# Mutating a minibinder against ribosomal protein uS15

The target was uS15, a protein of the small ribosomal subunit, from Methanocorpusculum labreanum. The binding site was a mostly helical surface where leucines and tyrosines lay among charged side chains.

Target sequence: MARMHARRRGIASSVRPYRKEVPAWSNSDVKEIEGKIVELRKAGLTCAQIGLVLRDKHGVPNVKLATGKRINAIVRENDLDTDIPEDLRNLMHKALMMRKHLEQNRKDLHNKRQLQLTEAKVRRLVKYYVGTKRLPLGWVYKPETAEILLSR

Starting binder, with 63 residues in three helices: GLREEIRRFMRRNFRGFREEINRDMGYSPEEFEEKFDEFIEHFVDAFLRDPDRAIRIMIEVLQ

In silico complex, binder last:
């Protein structure tokens, strides 16, 4: 039975051993790793940061060996790496800045109205890009995750 | 030709919408026209592939 001698000690160093042999794992372990990558990406981490977190906190030193896929590929398969057209990106950025202002100025009814109008324009432009296949079918503007998409 | 006629028709229909968007983005007149031409060329391409779908999109977007 092959054993995870390096799992407890050597992986935390600044140097990963070059090895073909991998620890034994199941398909459920692969799905768990992929799910954590998606969760971390939705939390705003870059693919590089996700790699570090998986290595340091979850004991996964090499995602490609563990899952058969690079982190970038997993992110892309879950539509978390979508290219946003420049005009939509700029309009979404404006809407997000207005939201941040309103978090600190909740009684500013003029800016609340302006945010509603700007987000309506965002949704119309999204409808256009989804319809013309510049964005994936079912893509929607979500303020909660939009900052991640704009940071690319 | 036909492509130019489609382009002209689409520019007429989408100009107001793009001007509304530009009030929030603040592009100069030159930048606006460049971005508008890009927008229209993509839509004309979509129209030539599937005219009925493109017209539905235009109606839904412009209301």
């Amino acid at each position: 039975m092959a054993r995870m001698h390096a799992r407890r000690r050597g992986i935390a160093s600044s140097v990963r051993p070059y090895r073909k042999e991998v620890p034994a794992w199941s398909n459920s372990d692969v799905k768990e790793i992929e799910g954590k990558i998606v969760e971390l990406r939705k939390a705003g981490l870059t693919c590089a940061q996700i790699g570090l977190v998986l290595r340091d906190k979850h004991g996964v030193p090499n995602v490609k060996l563990a899952t058969g896929k690079r982190i970038n590929a997993i992110v892309r398969e879950n539509d978390l790496d979508t290219d946003i057209p420049e005009d939509l990106r700029n309009l979404m950025h404006k809407a997000l800045m207005m939201r941040k202002h309103l978090e600190q100025n909740r009684k500013d009814l003029h800016n609340k109205r302006q945010l509603q109008l700007t987000e309506a324009k965002v949704r119309r432009l999204v409808k256009y890009y989804v319809g013309t296949k510049r964005l994936p079918l079912g893509w929607v503007y979500k303020p909660e995750t939009a900052e991640i998409l704009l940071s690319r | 030709g036909l492509r130019e006629e489609i382009r002209r028709f689409m520019r007429r229909n989408f100009r107001g919408f793009r001007e509304e968007i530009n009030r929030d983005m603040g592009y100069s007149p030159e930048e606006f026209e460049e971005k508008f031409d890009e927008f229209i060329e993509h839509f004309v391409d979509a129209f030539l592939r599937d005219p009925d779908r493109a017209i539905r999109i235009m109606i839904e977007v412009l209301q």

Every effect reported here came from a computed assessment of a predicted interface, so neither structures nor outcomes were measured. Each variant was made from, and compared with, the best design so far, called the parent sequence.

## The binder's phenylalanines

The first variant combined F39I and H42Q in helix 2, and its predicted target engagement fell far below that of the parent sequence. Binder Phe39 had rested against target Tyr128 and shared a backbone hydrogen bond with it, while binder His42 had only grazed target Tyr128 and Arg134. The variant could not be placed reliably on the target. Losing the aromatic ring was a plausible cause, though the two mutations were not separated.

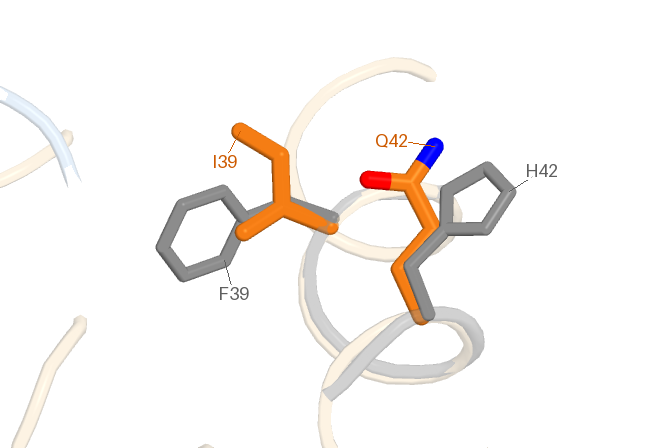
H42Q and F39I, with the old binder overlaid on the new pose, old side chains in gray and new ones in orange; target residues, otherwise blue, were too distant to draw. The close-ups each come from a single predicted structure, whose polar contacts are dashed; the text goes by what most predictions agree on, which may be fewer bonds.

Predicted affinity after F43W was sharply reduced. Phe43, in binder helix 2, had lain against target Tyr128 and Thr132, and with tryptophan there no convincing binding arrangement emerged. Tryptophan is also aromatic, so the likely problem was the bulk of its second ring.

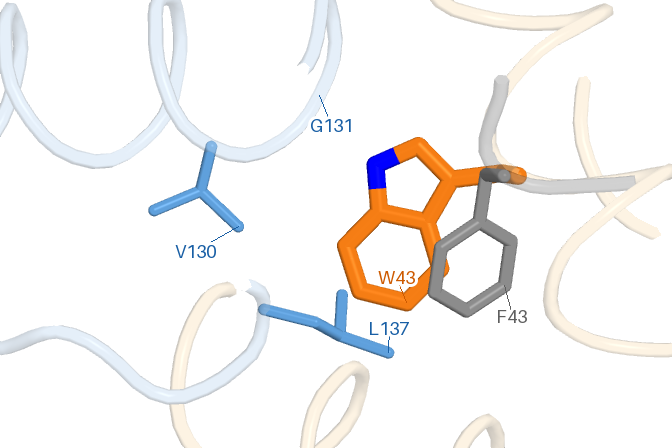
F43W with target Val130, Gly131 and Leu137, the old binder overlaid on the new pose.

After F17E, the binder was expected to hold the target far more loosely than the parent sequence did. Phe17, in binder helix 1, had covered target Arg124 and Leu125, whereas the glutamate variant had no dependable placement. An acid beside an arginine can look attractive, but this spot probably needed a nonpolar surface against the leucine and the arginine's hydrocarbon stem.

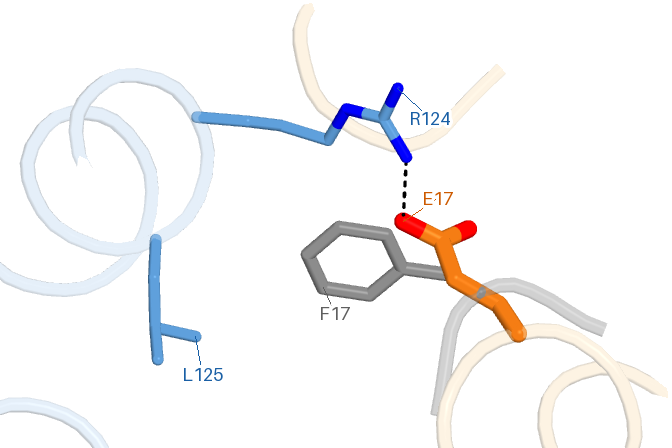
F17E with target Arg124 and Leu125.

## Around target Thr132 and along binder helix 2

R53W made no appreciable change to predicted binding, and was not kept. Arg53, in binder helix 3, had hydrogen bonded to the backbone of target Gly131 while sitting near another positive charge, target Lys133. Tryptophan retained a bond to that backbone and removed the like-charge pairing. Elsewhere, some packing was gained and binder Glu20 lost its salt bridge to target Arg124, so gains and losses may have cancelled.

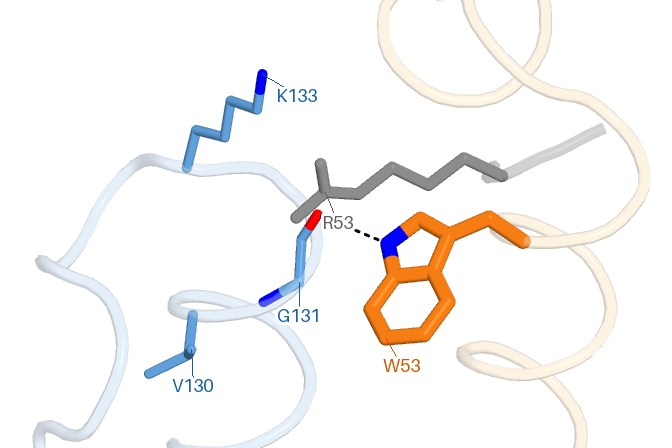
R53W with target Val130, Gly131 and Lys133.

When H42E and R53K were introduced together, the computed verdict was essentially no change, and the parent sequence stayed. Binder Glu42 only brushed target Tyr128, Tyr129, Thr132 and Arg134, engaging little more than the histidine had. Binder Lys53 remained near target Lys133 but lacked the bond to target Gly131, suggesting that this bond mattered little.

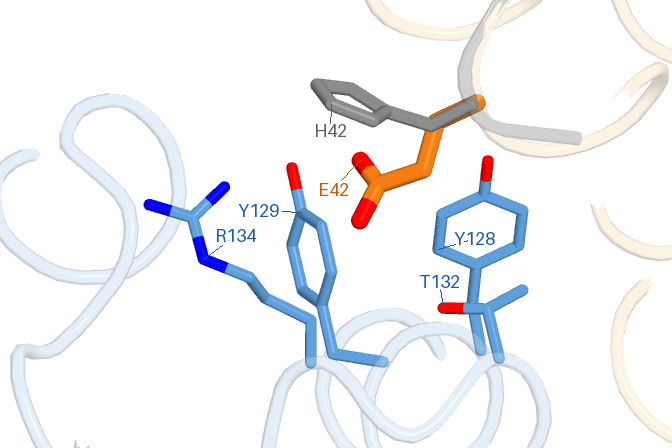
H42E with target Tyr128, Tyr129, Thr132 and Arg134.

The effect of K35A with H42N was a large improvement in predicted target engagement, and both entered the parent sequence. Binder Ala35 had no stable contact to replace the lysine's salt bridge with target Glu86. Binder Asn42, however, hydrogen bonded to target Tyr128 and Thr132 and nestled against target Tyr128 and Tyr129. A short, neutral amide can both donate and accept hydrogen bonds, which may have suited this spot better than histidine or glutamate. The contacts pointed toward Asn42, but neither mutation was tested alone.

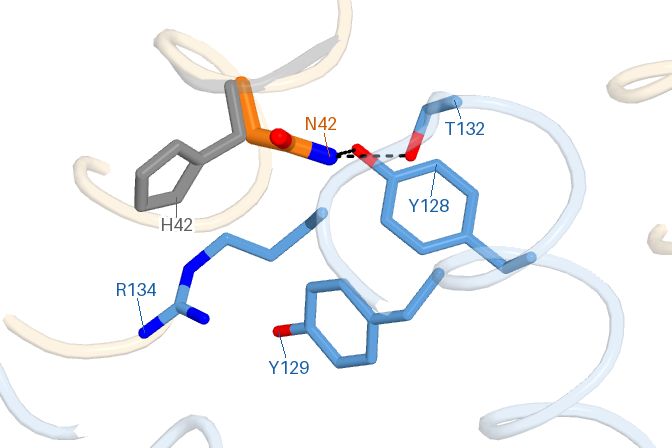
H42N with target Tyr128, Tyr129, Thr132 and Arg134, the old binder overlaid on the new pose.

Modelled affinity after E38T was reduced. Glu38, in binder helix 2, had reached target Asn72 for packing and a hydrogen bond, despite the nearby negative charge of target Asp81. Threonine made no lasting contact. It was probably too short to reach the target, and it also tends to sit less comfortably in helices.

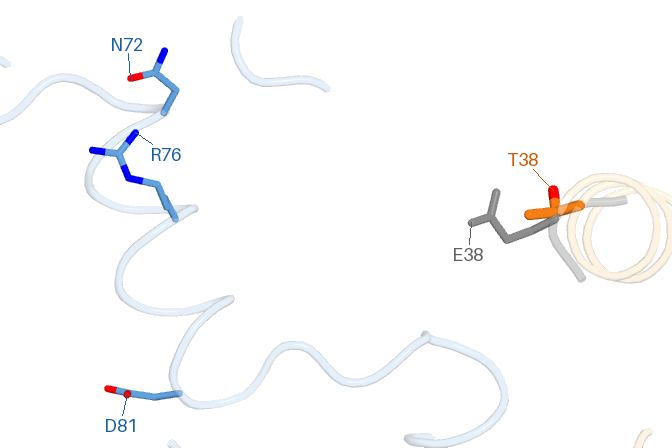
E38T with target Asn72, Arg76 and Asp81.

## Around target Tyr128 and Leu91

With E20Y and F39V, the binder was predicted to grip much more loosely than the parent sequence. Binder Tyr20 preserved the glutamate's contacts with target Lys121 and added packing against target Arg124. Binder Val39 still met target Tyr128 but no longer reached target Leu125, as the phenylalanine had. Binder Ile21 also lost contact with target Leu91 and Leu125, and binder Arg18 lost its salt bridge to target Asp87. Both variants that shrank Phe39 fared badly, suggesting a need for its ring, although each carried a second mutation.

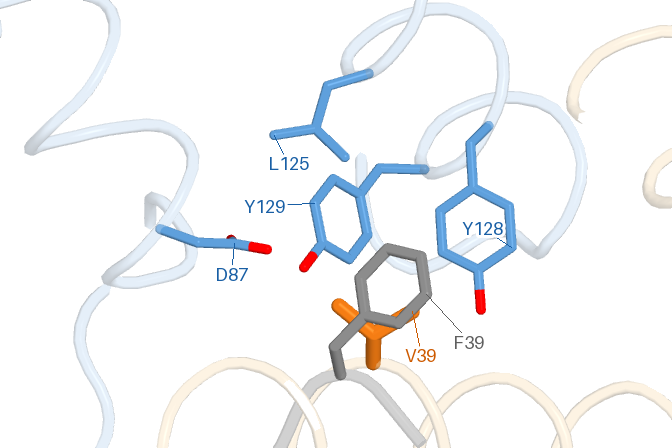
F39V with target Asp87, Leu125, Tyr128 and Tyr129.

I57T gave a slightly better predicted binder and was carried forward. Thr57, in binder helix 3, lay against target Tyr128 and Gly131 just as isoleucine had, so a smaller, more polar side chain was tolerated. Binder Arg53 gained packing with target Lys133 while binder Glu31 lost it with target Ala48. These shifts did not clearly explain the small gain.

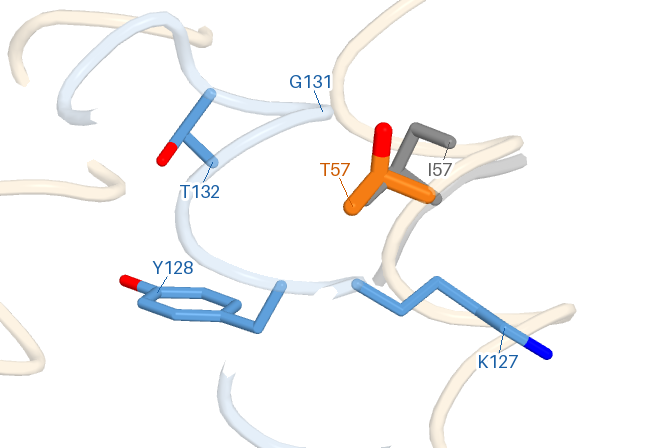
I57T with target Lys127, Tyr128, Gly131 and Thr132.

Once M25I and E38F were introduced, the modelled verdict was improvement, and both joined the parent sequence. In binder helix 1, Ile25 kept methionine's contacts with target Asp87 and Leu91 and added target Asn90. Binder Phe38 exchanged the hydrogen bond to target Asn72 for packing against target Pro85 and Tyr129, whose rings are natural partners for an aromatic side chain. Unlike threonine, it found a replacement for the glutamate's contact. Either mutation, or both, could have supplied the gain.

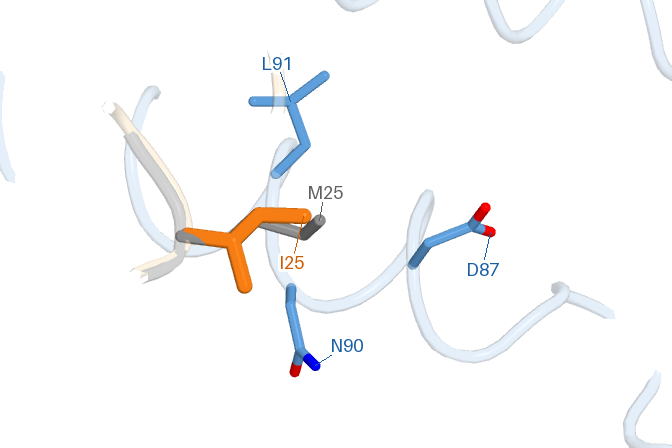
M25I with target Asp87, Asn90 and Leu91, the old binder overlaid on the new pose.

F43Y left predicted target engagement comparable to that of the parent sequence and was not adopted. Binder Tyr43 reproduced the phenylalanine's packing and backbone hydrogen bond with target Tyr128. The position apparently had room for a hydroxyl, though it gained nothing from one, which fitted a preference for a single ring over tryptophan's two.

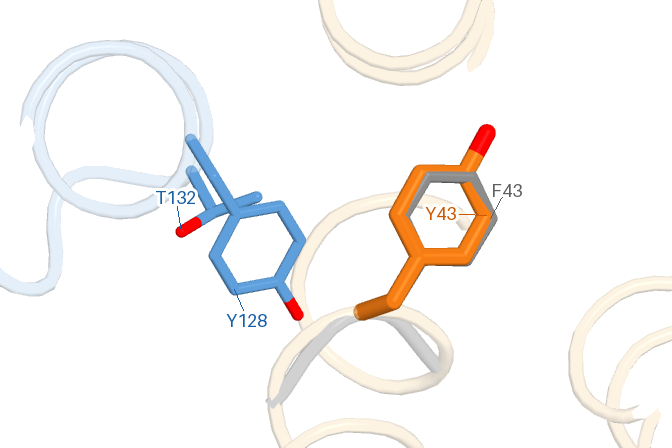
F43Y with target Tyr128 and Thr132.

Computed affinity after A46Q was about the same, so alanine stayed. Both side chains, from binder helix 2, touched target Thr132. The longer glutamine formed no hydrogen bond to the target, so its amide seemed to add little.

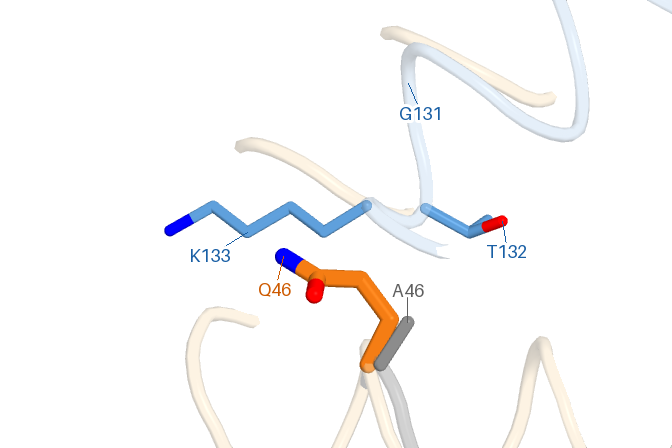
A46Q with target Gly131, Thr132 and Lys133.

After R18Y and F43Y together, the binder was expected to hold on far more weakly than the parent sequence. Arg18, in binder helix 1, had leaned on target Asp87 and formed a salt bridge with it, while binder Phe43 had met target Tyr128. No trustworthy pose was found for the variant. Since F43Y alone had been neutral in the same parent sequence, suspicion fell on R18Y, alone or in combination. Tyrosine could not supply the positive charge that had paired with the aspartate.

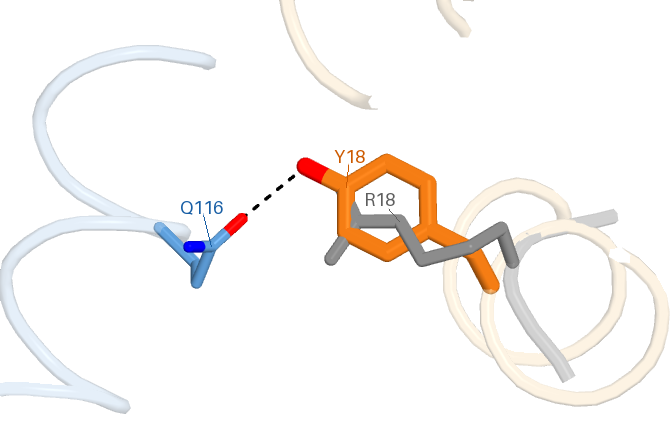
R18Y with target Gln116, the old binder overlaid on the new pose.

## The tip of binder helix 1

D24E yielded a worse predicted binder. Binder Asp24 had contacted target Leu91, hydrogen bonded to target Thr118 and formed a salt bridge with target Lys121. Glutamate kept the first two and added a backbone hydrogen bond with target Lys94, but lost the salt bridge. Binder Glu20 also lost its backbone bond to target Lys121. With charge unchanged, the extra methylene probably put the carboxylate out of position.

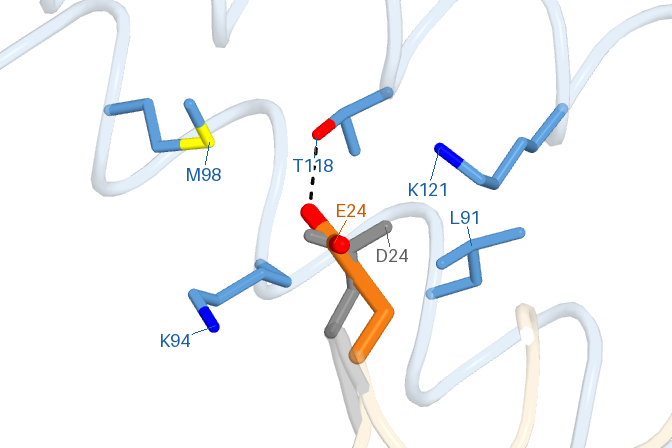
D24E with target Leu91, Lys94, Met98, Thr118 and Lys121.

With I25L introduced, the prediction was impaired binding. Binder Leu25 touched target Asp87, Asn90 and Leu91, as isoleucine had, so its own partners did not explain the drop. Nearby, binder Ile21 traded contact with target Leu125 for target Lys121. Moving the side chain's branch point may have subtly altered how helix 1 was seated.

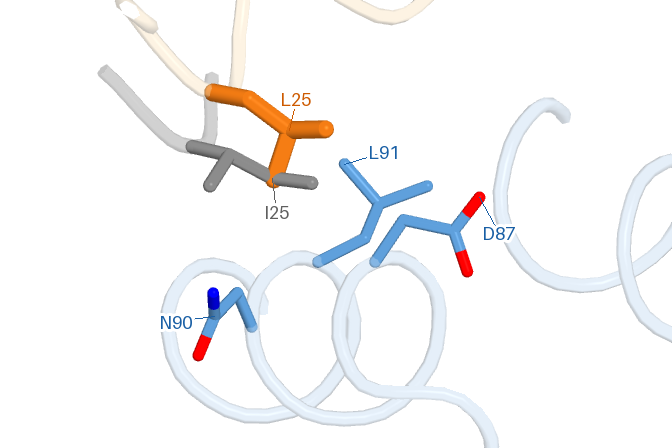
I25L with target Asp87, Asn90 and Leu91.

## Binder helix 3 beside target Gly131

The effect of R53Q on predicted target engagement was negligible, and arginine was retained. Binder Arg53 had hydrogen bonded to the backbones of target Val130 and Gly131 and lain against target Lys133, whereas Gln53 only skimmed that glycine. Relief of charge repulsion may have offset the lost contacts, or the position may simply have contributed little, as the tryptophan and lysine variants also suggested.

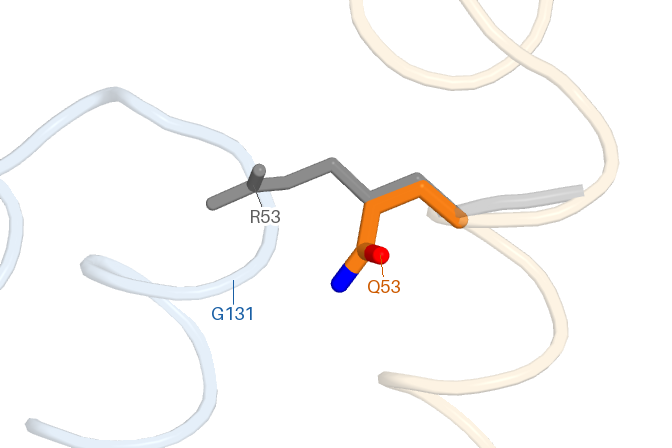
R53Q with target Gly131, the old binder overlaid on the new pose.

## The whole interface

The best design carried M25I, K35A, E38F, H42N and I57T. Its interface was modelled with confidence, and it was predicted to bind far better than the starting design.

Final sequence: GLREEIRRFMRRNFRGFREEINRDIGYSPEEFEEAFDFFIENFVDAFLRDPDRAIRTMIEVLQ

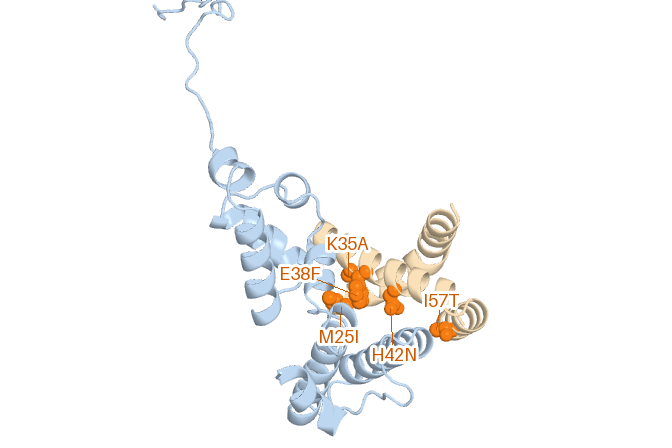
The final complex, with the target in pale blue, the binder in pale orange and side chains that differ from the start as orange spheres.

The predictions favored a binder that covered target Leu91, Leu125 and Tyr128 with nonpolar side chains. Binder Phe17, Phe39 and Phe43 appeared central, with tyrosine acceptable at 43, and binder Ile21 and Val61 shared that surface but were never varied. Around this core, the favored binder residues were Ile25 against target Leu91, Phe38 reaching target Pro85 and Tyr129, and Asn42 bonding to target Tyr128 and Thr132, although those last two substitutions were only tested alongside other mutations.

The predictions also favored keeping two charge pairs, binder Arg18 with target Asp87 and binder Asp24 with target Lys121. Binder positions 46 and 53 tolerated the replacements tried, the salt bridge from 35 appeared dispensable, and threonine had a slight edge at 57. The binder changes to avoid were an acid at 17, tryptophan at 43, threonine at 38 and, on evidence from paired mutations, smaller aliphatic residues at 39 or loss of the charge at 18. Even glutamate at 24 and leucine at 25 weakened predicted binding, so the modelled site called for a particular side-chain length and branching as well as the matching chemistry.